Engineer: This site asks a binder to cover greasy side chains interspersed with charged ones, which are costly to bury without partners. The target is a histidine kinase from an unclassified Rhizobium, possibly one domain of it.

Target sequence: MSETNEFISEVTKAAHQLQTLGQDEAHHLILRSVTEIRTMRALVGIPANSNHDAVFDLLKIATSATRQTPGDLARALLMAADMMRTLDMVIDSRAAICLTGTCQSK

Starting minibinder, 91 residues: MSEEEIKKAAGELAKKIFKKFRRIAEERRKEGDEIDEEFLRQELKQSVFYLLRSRSFAQMFGGDGDKKEFWREFWREFDKLKEEEEEEEEQ

Structure prediction before any mutation:
């Protein structure tokens, strides 16, 4: 299991265990998720200068002075996990198509 | 690549991604979570779009025609698998 898959699982578990997760811990996980999403987007080839509304939404929650409900924090964590899962699906499946250049070795 | 090789590669990718997409949705529903499938589809669409434009991937195909063929075949297969799953659930 990759470190990426372990982190996605951690974020998902945190979303289901908010009674034991402090708001500061939730914000830190969201910020770590944004960092991981940006790394994974770079691997796929998504431009760093593109504005993706979902990442911006995550950052607003993680840096907001406004208190969020546990439900809002859980939703943010699950959205981040889903974004990482979607990127991981593409990254993982990319390897099956050959990414080292030429696959035409006939 | 030949047109047949492009269709095969696109179909294989679509099958792999659809299987994982369905698994994510099923696992989330078993946990009692709501999943925004339209949001996930848009995220997937963006990822595939840029993957086809990546330098490594573009070098596998000879040009824009090959990428357009791949894109068309990928979504054709993905949507076919989704339709087949919906029919099975009705049975």
């Amino acid at each position: 299991m990759s470190e990426t898959n372990e982190f996605i699982s951690e974020v998902t578990k945190a979303a289901h265990q908010l009674q034991t997760l402090g708001q500061d811990e939730a914000h830190h996980l969201i910020l770590r998720s944004v960092t991981e999403i940006r790394t994974m987007r770079a691997l796929v080839g998504i431009p760093a200068n593109s504005n993706h509304d979902a990442v911006f939404d995550l950052l607003k929650i993680a840096t907001s002075a406004t208190r969020q409900t546990p439900g809002d924090l859980a939703r943010a964590l699950l959205m981040a996990a889903d974004m990482m899962r979607t990127l991981d699906m593409v990254i993982d499946s990319r390897a099956a198509i050959c990414l080292t250049g030429t696959c035409q070795s006939k | 690549m030949s047109e047949e090789e492009i269709k095969k590669a696109a179909g294989e990718l679509a099958k792999k991604i659809f299987k994982k997409f369905r698994r994510i949705a099923e696992e989330r529903r078993k946990e009692g979570d709501e999943i925004d499938e339209e949001f996930l589809r848009q995220e997937l669409k963006q990822s595939v779009f840029y993957l086809l434009r990546s330098r490594s991937f573009a070098q596998m195909f000879g040009g824009d025609g090959d990428k357009k063929e791949f894109w068309r075949e990928f979504w054709r297969e993905f949507d076919k698998l989704k339709e087949e799953e919906e029919e099975e659930e009705e049975q």

Analyst: All structures and outcomes here are computed predictions about the interface, not measurements. The binder's first two helices lie against the target's L78 to I97 stretch, and its second also reaches the loop around target I46.

Engineer: The first candidate changes Q to F at position 46 and S to I at position 47, in helix 2, plus S to R at loop position 56. The glutamine touches target I46, serine 47 touches V90, and serine 56 has no steady partner. What happens?

Analyst: Predicted binding is stronger, and this becomes the running best. The phenylalanine meets target R41, I46 and S50, and the isoleucine meets V44, T86, L87 and V90. Added nonpolar packing probably outweighs placing the arginine near target R94, though no substitution is isolated.

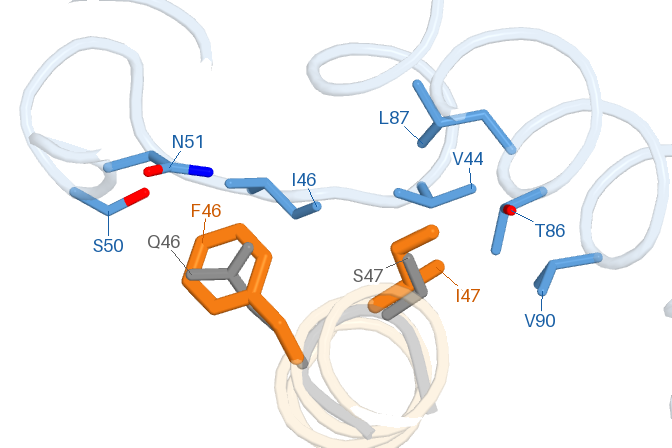
Binder S to I at position 47 and Q to F at position 46 near target I46, S50 and V90, with old side chains gray, new ones orange and target residues blue. In every panel, a dashed line is a polar contact in that particular model; the text counts only contacts that most of the models share.

Engineer: Next come R to Y at position 28, E to D at position 43 and S to Q at position 54. The helix 1 arginine touches target L78 and pairs with D82 near R85, the helix 2 glutamate lies against M83 and T86, and the loop serine grazes V44 and G45.

Analyst: Predicted binding weakens, so the running best stays. Hydrogen bonds form from tyrosine to target D82 and R85, aspartate to H52 and T86, and glutamine to the L43 and V44 backbone. They may not repay the lost salt bridge and M83 packing.

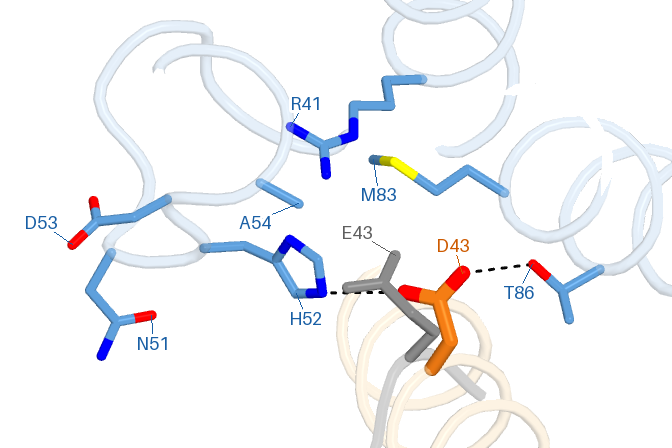
Binder E to D at position 43, beside target H52, M83 and T86.

Engineer: What about R to Y at position 28 with M to R at position 1 and F to L at loop position 57? The methionine brushes target T100, and the phenylalanine rests on I97.

Analyst: Predicted binding is far weaker. The new arginine finds no steady partner, while leucine touches target I97 and C103. Tyrosine again replaces the D82 salt bridge with hydrogen bonds, a possible shared cost.

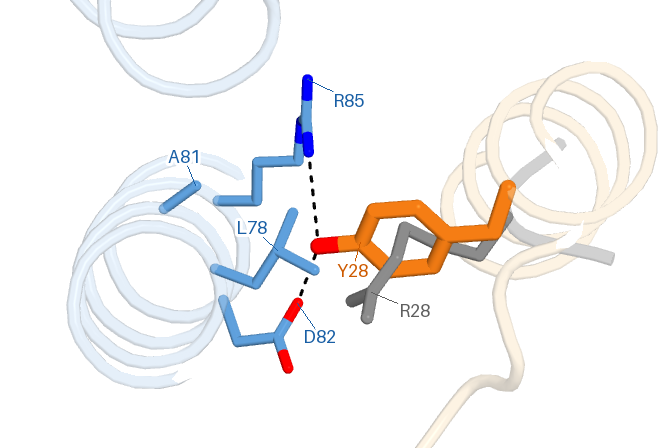
Binder R to Y at position 28, beside target D82 and R85.

Engineer: Take M to Q at position 1, I to L at position 17 and E to L at position 43. The methionine skims target T100, the helix 1 isoleucine covers V90 and S93, and the glutamate meets M83 and T86.

Analyst: Binding is predicted to be much weaker, with no reliable placement of the binder and so no new contacts to interpret.

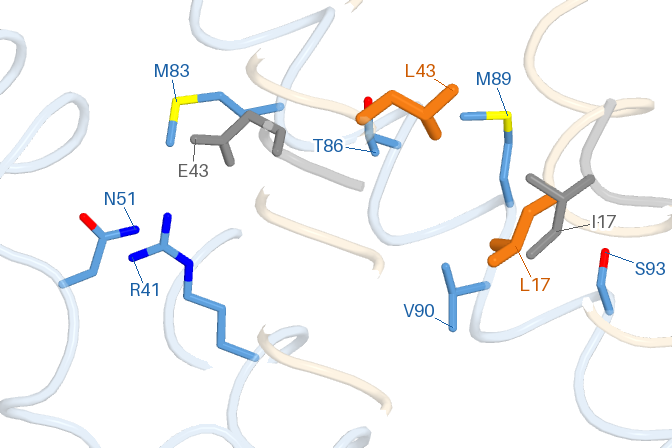
Binder E to L at position 43 and I to L at position 17, overlaid on the earlier pose near target M83, T86 and V90.

Engineer: And E to T at position 43, F to R at position 46 and F to W at position 70? These touch, respectively, target M83 and T86; R41, I46 and S50; and, from helix 3, I97.

Analyst: Predicted binding weakens sharply, and the arrangement is uncertain. An arginine facing target R41 could be repelled, but that is conjecture.

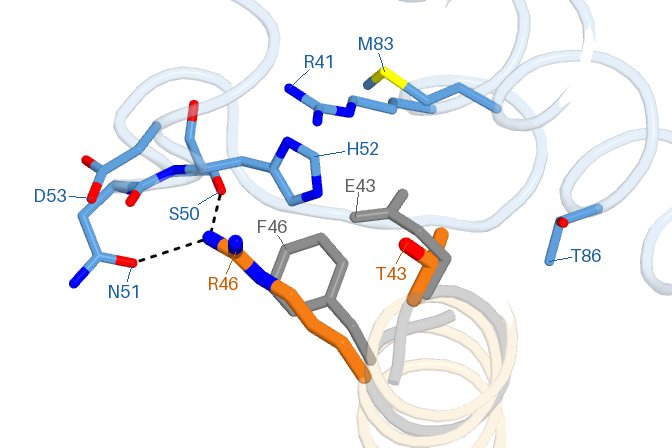
Binder F to R at position 46 and E to T at position 43, near target R41, S50 and T86.

Engineer: Consider E to Y at position 31, Y to H at position 50 and S to V at position 54. The helix 1 glutamate touches target H16, the helix 2 tyrosine covers I46, P47 and S50, and the serine grazes V44 and G45.

Analyst: The prediction is far weaker binding. The new tyrosine reaches target T12 and H16, valine remains peripheral, and histidine loses S50. Binder F21 also leaves target M89. These modest shifts do not explain so large a drop.

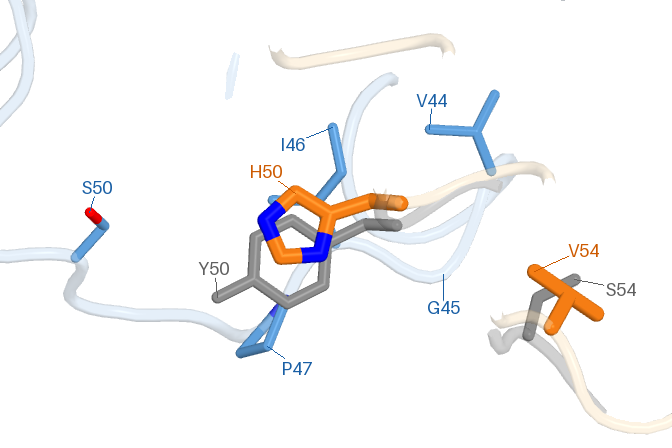
Binder Y to H at position 50 and S to V at position 54, near target V44, I46 and P47.

Engineer: Suppose E to L at position 43 accompanies F to L at position 57, replacing side chains on target M83 and T86, and on I97?

Analyst: Predicted binding is much weaker, without a dependable pose. Neither substitution appears alone, so either or both could be responsible.

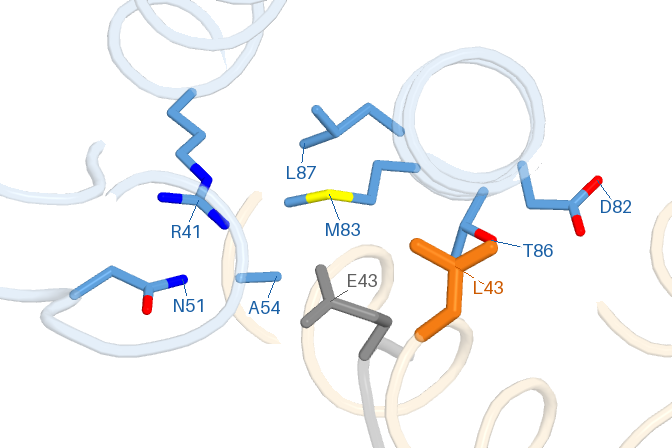
Binder E to L at position 43, overlaid on the earlier pose near target R41, M83 and T86.

Engineer: Now A to L at position 9, E to Q at position 31 and D to T at position 33. The helix 1 alanine has no steady contact. Both acids touch target H16, the loop aspartate with a hydrogen bond.

Analyst: Predicted binding is about unchanged, and nothing carries forward. Leucine reaches target I97, glutamine keeps H16, and threonine moves to L78. New packing may offset the lost hydrogen bond.

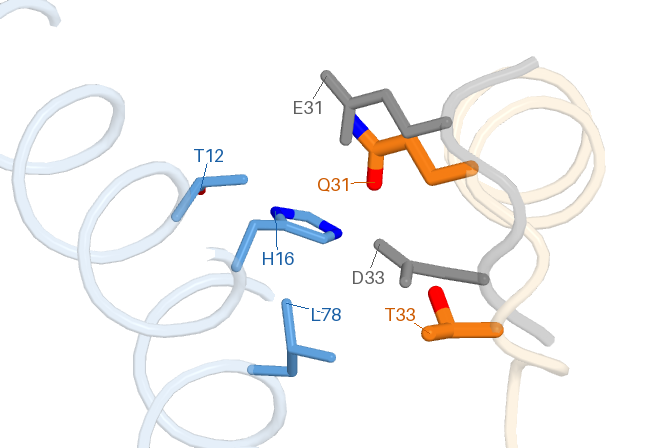
Binder D to T at position 33 and E to Q at position 31, near target H16 and L78.

Engineer: What of S to A at position 54 and R to I at position 56? The serine skims target V44 and G45, and the arginine sits near R94.

Analyst: Predicted binding is far weaker, and the binder's placement is unclear. Removing a like-charge pairing might seem helpful, so the contacts leave this unexplained.

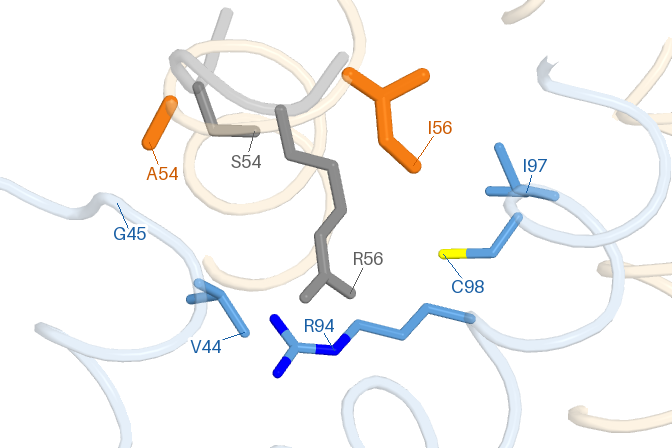
Binder R to I at position 56 and S to A at position 54, overlaid on the earlier pose near target V44 and R94.

Engineer: How about K to R at position 16, in helix 1, and L to I at position 40, in helix 2? The lysine touches target A96 and the leucine D82.

Analyst: The pair strengthens predicted binding and joins the running best. Arginine spans target S93 and A96, while isoleucine keeps D82. Binder I47 gains target I46, although some contacts elsewhere lapse. Arginine's broader reach or a subtle repacking may help.

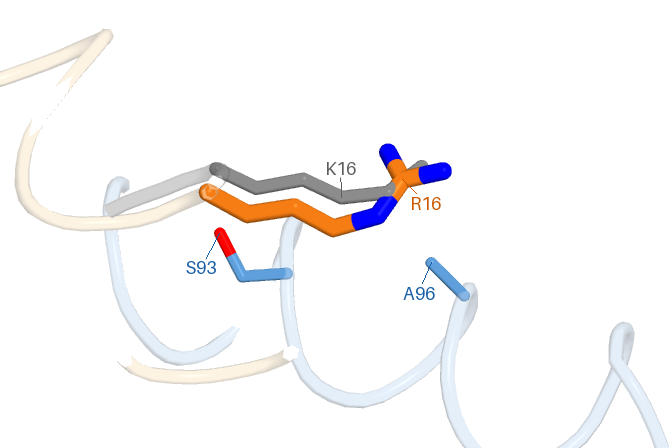
Binder K to R at position 16, beside target S93 and A96.

Engineer: Next are E to Y at position 12 and F to H at position 39. The helix 1 glutamate lacks a regular partner, and the helix 2 phenylalanine covers target A54, M79, D82 and M83.

Analyst: Predicted binding becomes much weaker. Tyrosine gains target A96 and I97, but histidine holds none of the phenylalanine's contacts. A smaller, polar ring probably suits that methionine-rich patch poorly.

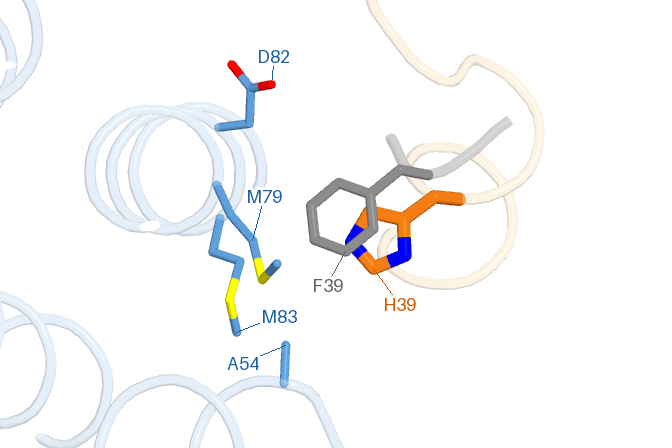
Binder F to H at position 39, near target A54, M79 and M83.

Engineer: And R to T at position 16, I to Q at position 24 and I to M at position 47? These touch, respectively, target S93 and A96; R85, from helix 1; and I46, T86, L87 and V90.

Analyst: Weaker binding is predicted. Glutamine adds target M89, but threonine loses A96 and methionine loses I46. Thinner packing at those two spots may be the cost.

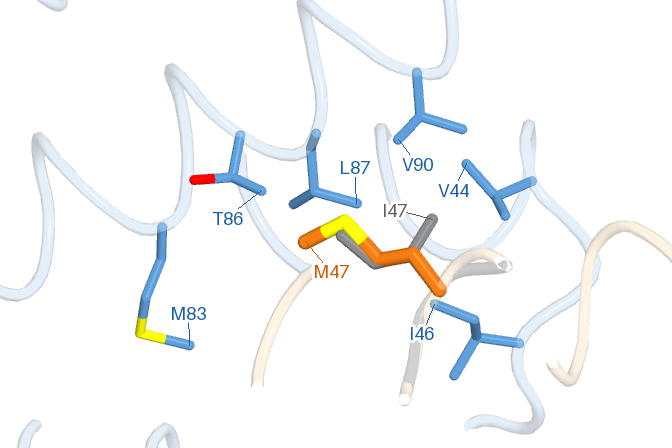
Binder I to M at position 47, near target I46, L87 and V90.

Engineer: Take L to F at position 13, K to A at position 45 and E to Y at position 85, in helices 1, 2 and 3. Only the leucine has steady partners, target S93 and I97.

Analyst: Predicted binding is stronger, and all three enter the running best. Phenylalanine adds target V90, and binder I17, I24 and L51 gain contacts. The ring plausibly fills space better, though the other two substitutions, still without partners, could act indirectly.

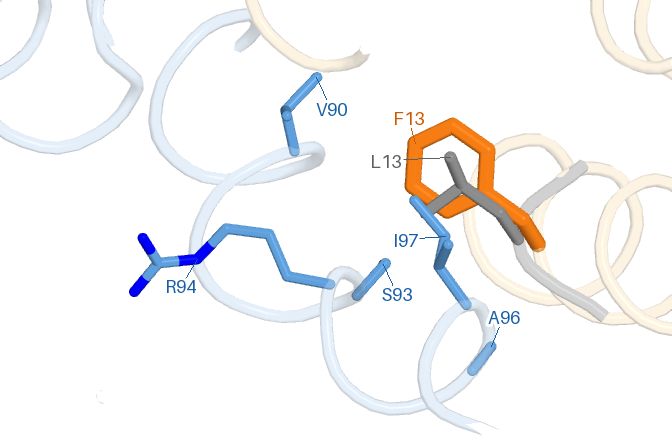
Binder L to F at position 13, beside target V90, S93 and I97.

Engineer: What about L to V at position 44 and I to L at position 47? Both helix 2 residues touch target T86, and the isoleucine also meets I46, L87 and V90.

Analyst: This weakens predicted binding. Valine only grazes target T86 and M89, and leucine loses I46, as methionine does. Shape seems to matter beyond greasiness.

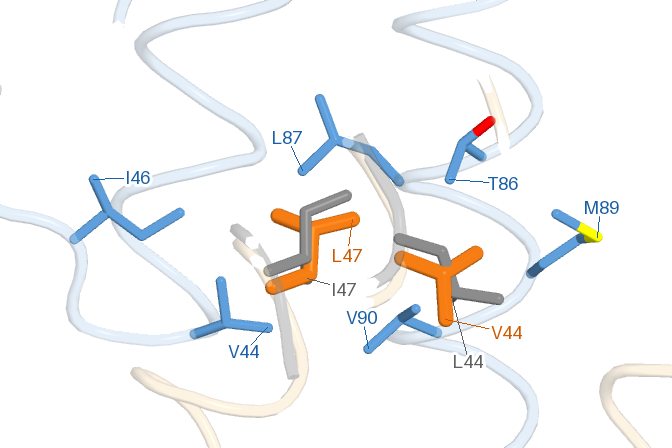
Binder I to L at position 47 and L to V at position 44, near target I46 and T86.

Engineer: Consider D to I at position 33, Y to H at position 50 and M to I at loop position 60. Aspartate hydrogen-bonds to target H16, tyrosine covers I46, P47 and S50, and methionine spans I97, C98, T102 and C103.

Analyst: Predicted binding holds about level, so the running best stands. Isoleucine 33 touches target H16 and L78, histidine loses S50, and isoleucine 60 keeps only C103. Gains by binder F13 and F21 may compensate.

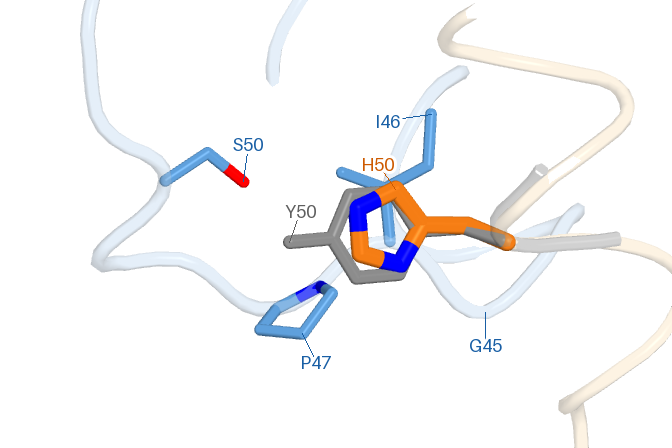
Binder Y to H at position 50, near target I46, P47 and S50.

Engineer: Now R to N at position 28, D to N at position 33 and F to Y at position 39. The originals pair with target D82, bond to H16 and cover the M79 patch.

Analyst: Predicted binding is weaker. Asparagine 33 keeps its hydrogen bond, but the salt bridge disappears and tyrosine loses target A54. Either loss could matter.

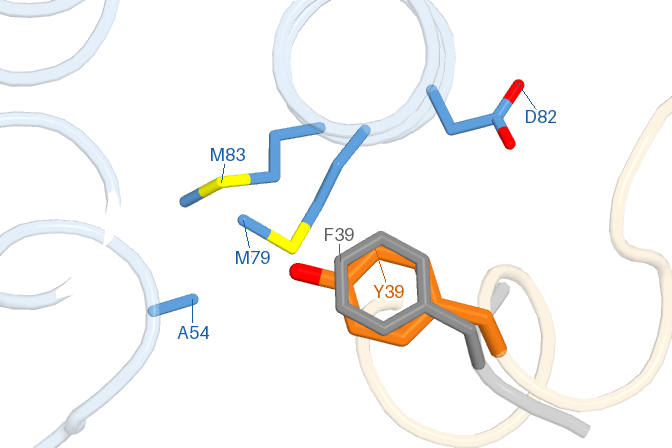
Binder F to Y at position 39, near target A54, M79 and M83.

Engineer: And G to K at position 11, a helix 1 site without target partners, with D to I at position 33, replacing the aspartate bonded to target H16?

Analyst: Predicted binding is essentially the same, and neither is kept. Lysine finds no partner, while isoleucine lies against target H16 and L78, apparently an even trade for the hydrogen bond.

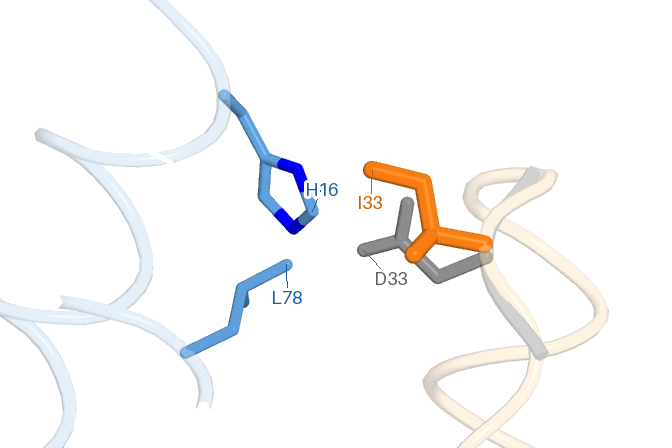
Binder D to I at position 33, beside target H16 and L78.

Engineer: How about E to G at position 12, F to W at position 21 and I to Y at position 40? The first two, in helix 1, brush target A96 and M89 respectively, and isoleucine rests on D82.

Analyst: Far weaker binding is predicted. The binder shifts, none of the new residues holds a contact, and binder I17 loses target M89, V90 and S93. Bulkier rings may not fit, or glycine may loosen the helix.

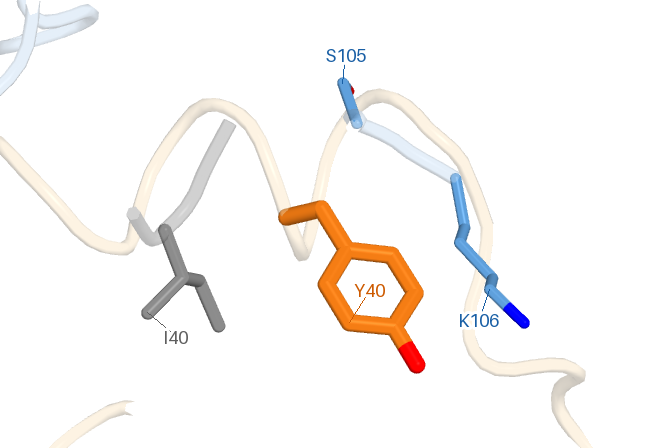
Binder I to Y at position 40, with the old binder overlaid on the new pose near target S105 and K106.

Engineer: Which design is best overall?

Analyst: The candidate that introduces F13, A45 and Y85 while inheriting R16, I40, F46, I47 and R56. Its predicted binding is far stronger than the start's, with a confidently modelled interface.

Final sequence: MSEEEIKKAAGEFAKRIFKKFRRIAEERRKEGDEIDEEFIRQELAFIVFYLLRSRRFAQMFGGDGDKKEFWREFWREFDKLKEEYEEEEEQ

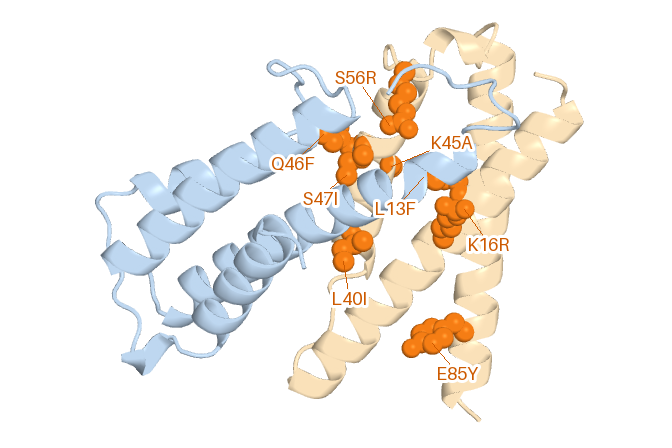
The final complex, with the target pale blue, the binder pale orange and side chains that differ from the start as orange spheres.

Engineer: What does this target want from a binder?

Analyst: The predictions favor closely fitted nonpolar side chains: binder F13 and I17 over target V90 and S93, binder I47 between target I46 and L87, and binder F39 on target M79 and M83. Aromatics at binder positions 46, 50 and 57 extend that cover. They also favor binder R28 and E43 opposite target D82 and R41, while binder position 33 tolerates polar or nonpolar residues. Because substitutions come in groups, the cautions are tentative: avoid removing those salt bridges, reshaping binder I47, adding polarity at 39, enlarging 21 and 40 together, or altering binder S54 and F57.